Client: The target is the transcriptional regulatory protein CitB (DpiA) from Bacillales: MEEIYVLIVEDDPKAADIYANYLKHMDGFSVCAIASSITEAEEALVLAKPDLVLLDIYFEESSGIDLLWHIRKEYRHVDVIMVTAAKEVAHVSEAIRGGAFDYILKPIILSRFQETLNKYRRYRQSLQGGELVNQKKVDELFRVAASEKPGAVQVKQRIEPSSMPKGIDYLTLKKVESYMEETGDEGKTAEEAASHLGMSRTTSRRYLEYLVSVNKVKAELSYGTVGRPERKYYWV

My starting design is an 81-residue minibinder: MKREKKEIKKIAKKLEKSDDSEEINKLLKELLTIFSKMGFKPSIKSFLKLIIKNIDYMNEKMLKRQIKRLKKIIEKELKKW

A model of the two together, with the target as the first chain:
Amino acid sequence: MEEIYVLIVEDDPKAADIYANYLKHMDGFSVCAIASSITEAEEALVLAKPDLVLLDIYFEESSGIDLLWHIRKEYRHVDVIMVTAAKEVAHVSEAIRGGAFDYILKPIILSRFQETLNKYRRYRQSLQGGELVNQKKVDELFRVAASEKPGAVQVKQRIEPSSMPKGIDYLTLKKVESYMEETGDEGKTAEEAASHLGMSRTTSRRYLEYLVSVNKVKAELSYGTVGRPERKYYWV
Amino acid sequence: MKREKKEIKKIAKKLEKSDDSEEINKLLKELLTIFSKMGFKPSIKSFLKLIIKNIDYMNEKMLKRQIKRLKKIIEKELKKW
Repeated sequence: MEEIYVLIVEDDPKAADIYANYLKHMDGFSVCAIASSITEAEEALVLAKPDLVLLDIYFEESSGIDLLWHIRKEYRHVDVIMVTAAKEVAHVSEAIRGGAFDYILKPIILSRFQETLNKYRRYRQSLQGGELVNQKKVDELFRVAASEKPGAVQVKQRIEPSSMPKGIDYLTLKKVESYMEETGDEGKTAEEAASHLGMSRTTSRRYLEYLVSVNKVKAELSYGTVGRPERKYYWV
Repeated sequence: MKREKKEIKKIAKKLEKSDDSEEINKLLKELLTIFSKMGFKPSIKSFLKLIIKNIDYMNEKMLKRQIKRLKKIIEKELKKW
């Protein structure tokens, strides 16, 4: 598999270091440069010849959106993923129109970052070869490039110890996660998980609801024969 | 200018053999000093600065790629002199 060369365009050196470290530990990716300004990024596009650019919108004297358009004009085979604090719908809309592959909101969750990069790698893999295409293959390629929709197959997120909210212990969370991964296809209640894992129902529910919040578990109401609904959790 | 050309070739040979990023960084800085004295294209100096700035973020494969590309650019420019 061909290595994907990544340019990070980020003016905060702490953030850039975090992204570079994440990429260093991902198979199939190599950082070729970090640019702390739009000017440096333009130089790196010429000199380092990246395949992928991780691009922030906010820079002191210019916008990353302008660089996105420049890349689409002058570097047509370079892909862009936005990584930014910009939450305005207008910015998201402009990134979509500019052909950005994805848009990641800061603060970065490692699992979201990994999910996006792995999706991008699969997209690059799907484009390999000189094969002719039919309409079915064309449709498949466009589905791979699109963001996953509710009800579509979701890439499961990796949870980092440093991102734990208050009241959630990482080791305990991994135990709940592993239980759900092994058995959650059948739907489990908080009581069933609690009994198996040796914890209170209240604690079990807290961890299960956290896993719902990070899209590793789905919760649904289920009606039993006794007529009372119960909340069941499914591994996603 | 023959002296500088010989020194550049010597440093390039050392770059090929080195697996130590600290040694590579030192050799690149030596090259930058030499090219700053000579009338080489500004792009060679910019490329050297780019690699030096980013050497700690590059894995072994990426660094080797960039050194290989740098050598080709240097060899092309040296033929003009």

Where does it sit?

Consultant: Binder helices 3 and 4 cover the target's S30 to I34 stretch and its helix running from E40 to A48, with Y5 and A20 nearby. All structures and effects here are computed, not measured, and come from comparing predicted interfaces.

Client: Take R69→N first. This helix 4 arginine hydrogen-bonds to the target's L47 backbone and lies against its like-charged K49.

Consultant: It ranks about level, so the start remains the working design. Asparagine only grazes target L47. Relief from repulsion may offset the lost bond.

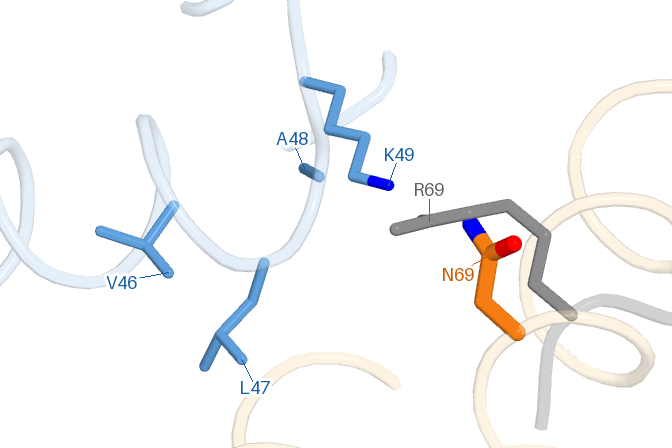
R69→N near target L47 and K49, with the old side chain gray, the new one orange and target residues blue. Only one of the repeated predictions is pictured each time, with dashes for its possible hydrogen bonds; only those that persist from model to model count as bonds in the text.

Client: What about F47→H/L50→I/R65→I? In helix 3, F47 touches target L47, and L50 target A33 and A44. In helix 4, R65 meets target Y5 and the A48 backbone.

Consultant: The score hardly moves, and nothing is kept. H47 still touches target L47, I50 meets A44 and L47, and I65 retains Y5. Binder R69 switches its bond from target L47 to A48. Packing seems broadly preserved.

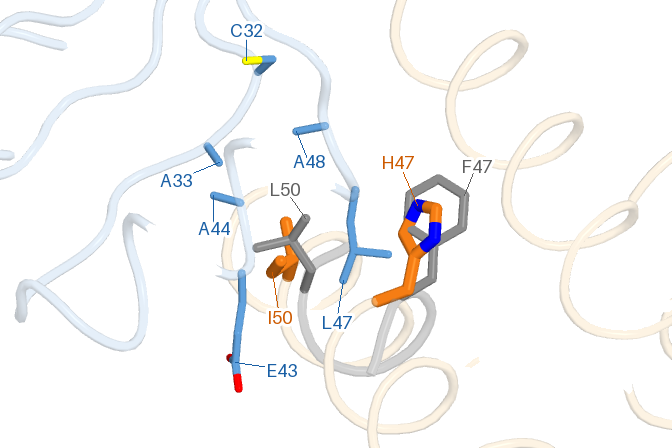
F47→H and L50→I beside target A33, A44 and L47.

Client: And N54→W? That helix 3 asparagine rests on target A33 and hydrogen-bonds to the I34 backbone.

Consultant: That is a predicted loss, so N54 stays. The model cannot place this binder reliably. Tryptophan is probably too bulky to reproduce asparagine's close approach to the backbone.

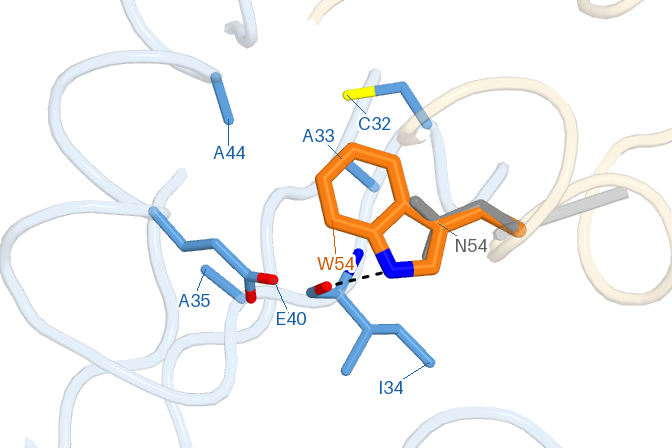
N54→W beside target A33 and I34.

Client: How does M62→N fare? In helix 4, M62 lies across target Y5, S30, V31 and C32.

Consultant: It makes no real difference to the ranking and is set aside. Asparagine still touches target Y5 and S30, and hydrogen-bonds to S30 and the V31 backbone, perhaps compensating for lost hydrophobic contact.

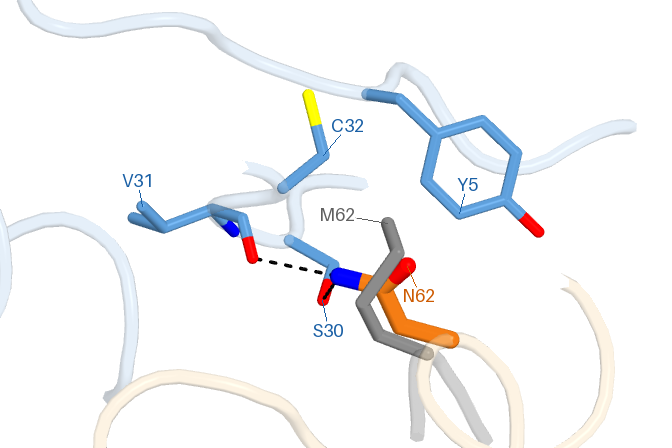
M62→N beside target Y5, S30, V31 and C32.

Client: Consider L50→R/R65→K/Q66→M. L50 sits on target A33 and A44, R65 on Y5 and A48, and helix 4's Q66 brushes C32 and A48.

Consultant: The combination ranks far lower and is dropped. No dependable binding arrangement emerges. Forcing a long, charged arginine against the target's alanines is a plausible cause, but this round cannot separate the replacements.

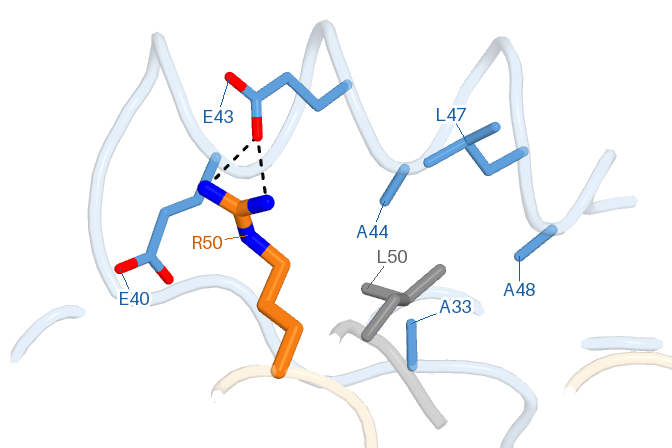
L50→R among target A33, E40, A44 and L47.

Client: What does S43→I do? This helix 3 serine scarcely reaches target L47.

Consultant: It brings a predicted gain and enters the working design. Isoleucine settles against target L47, probably covering hydrophobic surface that serine left exposed.

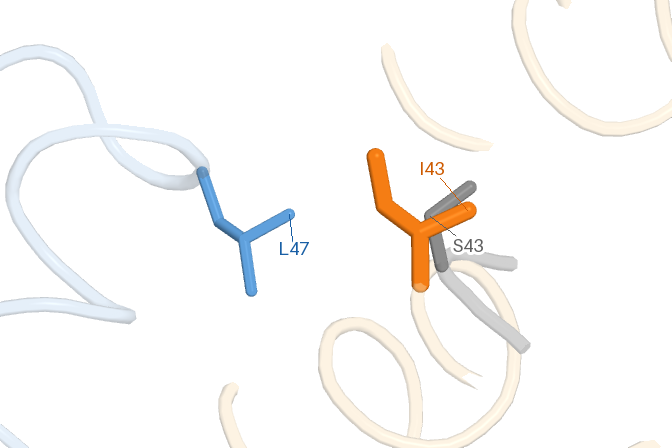
S43→I beside target L47.

Client: And M62→S, at the methionine spanning target Y5 and S30 to C32?

Consultant: This is superior by the score and is kept. Serine touches target Y5 and hydrogen-bonds to the V31 backbone. Binder M58 now reaches target C32, and binder K61 forms a salt bridge with target E3. Asparagine also bonded to V31 without a gain, so serine's smaller size may be what helps, letting its neighbors approach.

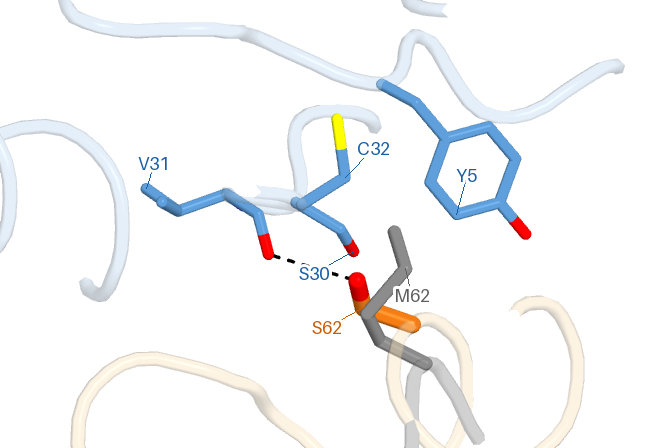
M62→S beside target Y5, S30, V31 and C32.

Client: What of S21→K/M58→L/W81→R? M58, in the loop between helices 3 and 4, touches target C32. Helix 2's S21 and terminal W81 make no lasting target contact.

Consultant: The result is expected to be a stronger binder, and all three carry forward. L58 stays on target C32, while K21 and R81 remain off the interface. Binder N54 adds packing on target I34, and binder Q66 moves its backbone bond from target A48 to C32. The fit may be snugger, though no single replacement can be credited.

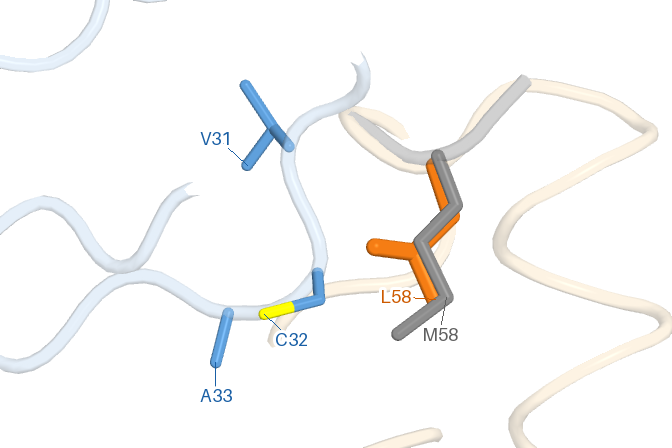
M58→L beside target V31, C32 and A33.

Client: How about R65→V? The arginine now rests on target Y5 and hydrogen-bonds to the A48 and K49 backbone.

Consultant: The ranking is essentially unchanged, so R65 remains. Valine keeps target Y5, and binder R69 shifts its bond from target L47 to A48. With that neighbor standing in, R65's bonds appear dispensable.

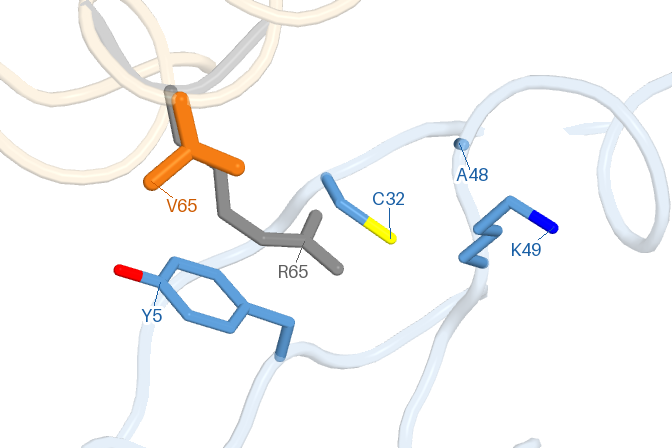
R65→V near target Y5, A48 and K49.

Client: Take F35→L/S46→G/R69→N. F35, in helix 2, is off the interface, and helix 3's S46 skims target E43 and L47. R69 bonds to the target's L47 backbone, close to K49.

Consultant: Together they are computed to be favorable and are adopted. N69 keeps the backbone bond without the charge clash, G46 just grazes target E43, and L35 stays away. Binder I43 moves from target L47 to E43 and V46, F47 gains target A48, and L50 leaves target A33 and A44. Helix 3 seems to reseat, perhaps helped by glycine's small size. R69→N alone was neutral earlier, so the gain may need its partners or the altered background.

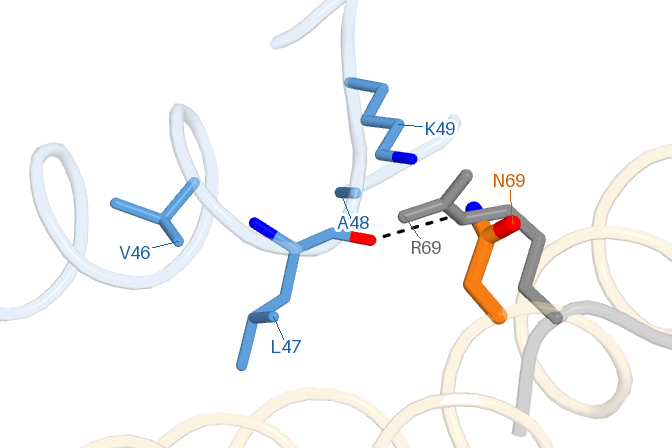
R69→N beside target V46, L47, A48 and K49.

Client: And L15→I/I73→A? L15, in helix 1, has no regular target contact, while helix 4's I73 touches target L47.

Consultant: The pair ranks higher and joins the working design. A73 still touches target L47, I15 stays off the interface, and binder Q66 gains packing on target C32. Alanine may let helix 4 lie closer, but an internal effect of I15 is also possible.

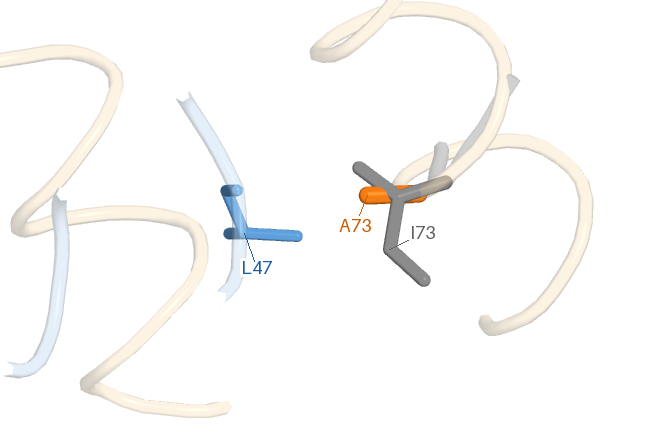
I73→A beside target L47.

Client: What happens with Y57→V/K61→R? Helix 3's Y57 hydrogen-bonds to target D17 and covers A20 and I34. Helix 4's K61 pairs with target E3.

Consultant: Neither gain nor loss is predicted, so both are left out. V57 touches target V31 and I34. R61 keeps the salt bridge and reaches target Y5, which binder S62 leaves. These new contacts may balance the missing tyrosine.

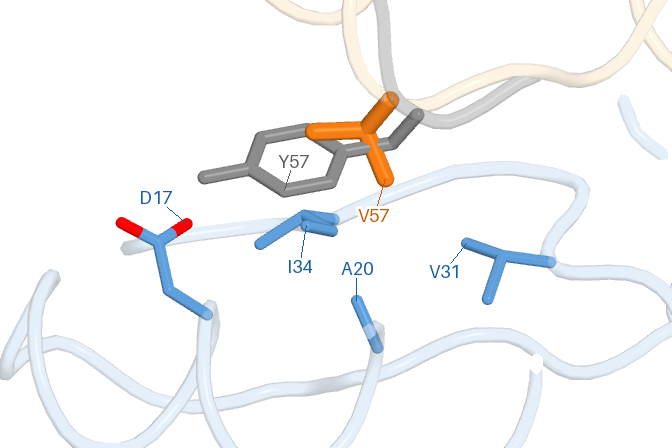
Y57→V among target D17, A20, V31 and I34.

Client: And Q66→L, where glutamine lies against target C32 and A48?

Consultant: The two tie, roughly, and Q66 stays. Leucine touches the same residues, while binder L58 loses target V31 and binder S62 loses target Y5. Filling this space may matter more than polarity.

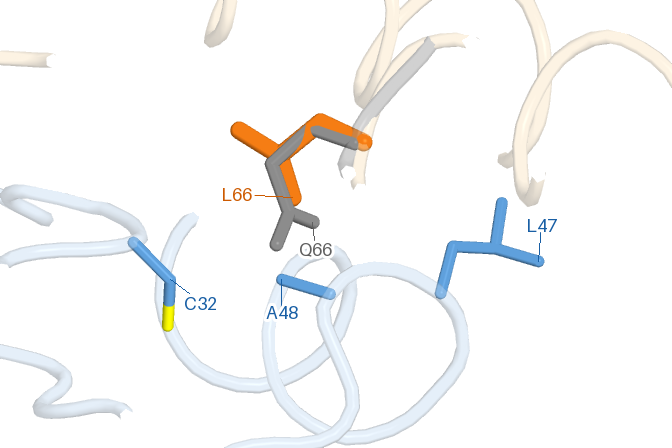
Q66→L near target C32, L47 and A48.

Client: What about I8→A, in helix 1, away from the target?

Consultant: The score holds steady, and I8 is retained. Alanine makes no lasting target contact either, which probably explains the indifference.

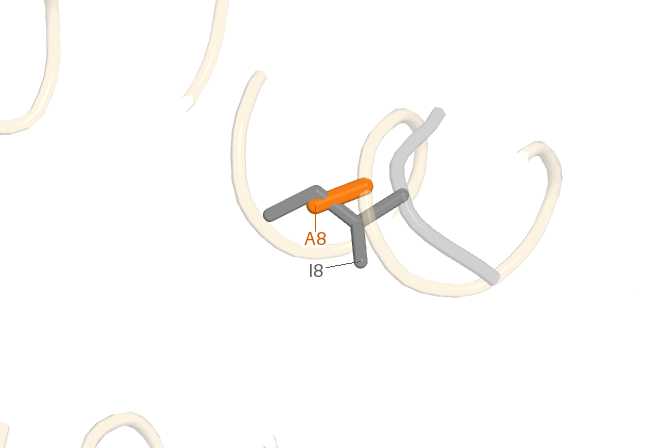
I8→A, with no target residue close enough to be drawn.

Client: Consider N59→E/K61→E. Loop residue N59 hydrogen-bonds to target S30, and K61 has its salt bridge to target E3.

Consultant: They rank much like the working design and are not kept. E59 only brushes target K24 and S30, E61 brushes Y5, and binder S62 loses target Y5. The contacts don't explain why this costs so little, though exposed polar pairs often contribute weakly.

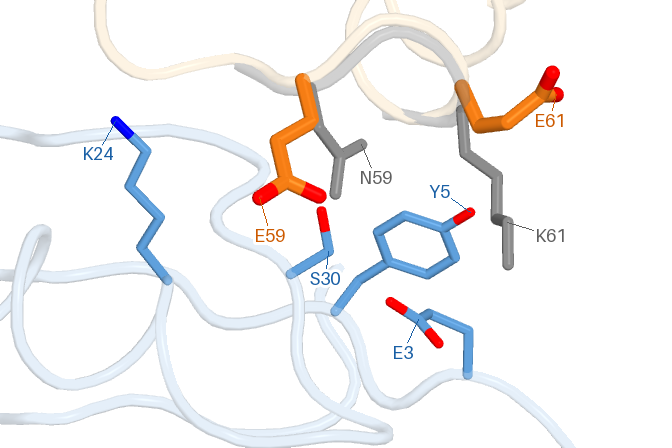
N59→E and K61→E near target E3, Y5, K24 and S30.

Client: And F47→K/K61→G? F47 covers target L47 and A48, and K61 pairs with target E3.

Consultant: A large predicted loss follows, so both are rejected. K47 touches target V46 and L47, and G61 loses contact. Binder I43 leaves target E43 and V46, while binder L50 slides from target E40 onto E43, A44 and L47. Since losing the salt bridge was tolerated before, lysine on a hydrophobic patch is a likely culprit, although glycine could also loosen helix 4.

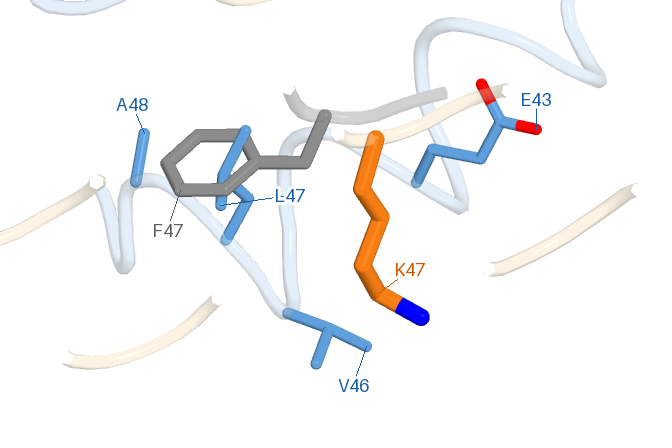
F47→K beside target E43, V46, L47 and A48.

Client: Which design comes out best?

Consultant: The working design reached with L15→I/I73→A. It ranks far above the start and has a confidently predicted interface: MKREKKEIKKIAKKIEKSDDKEEINKLLKELLTILSKMGFKPIIKGFLKLIIKNIDYLNEKSLKRQIKNLKKAIEKELKKR

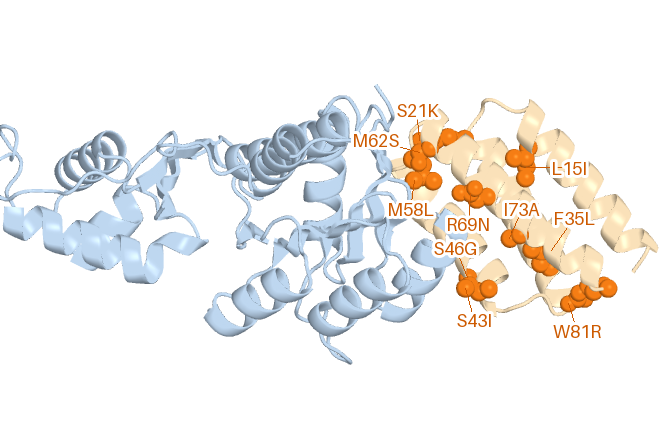
The final complex, with the target pale blue, the binder pale orange and side chains that differ from the start as orange spheres.

Client: So what does this target want from a binder?

Consultant: The predictions favor hydrophobic cover for the target's V46, L47 and A48, supplied by binder I43, F47 and A73. Along the target's V31 to I34 stretch, they favor compact polar residues that bond to the backbone, binder N54 and S62, with L58 and Q66 packing on target C32. Binder G46 and N69 suit the surroundings of target L47, though they helped only within a group.

Binder K53 pairs with target E40 and was never varied. Positions 57, 59, 61 and 65 appear more forgiving. The predictions argue against bulk at binder position 54 and, less certainly because other replacements came along, against long, positively charged side chains at 47 and 50.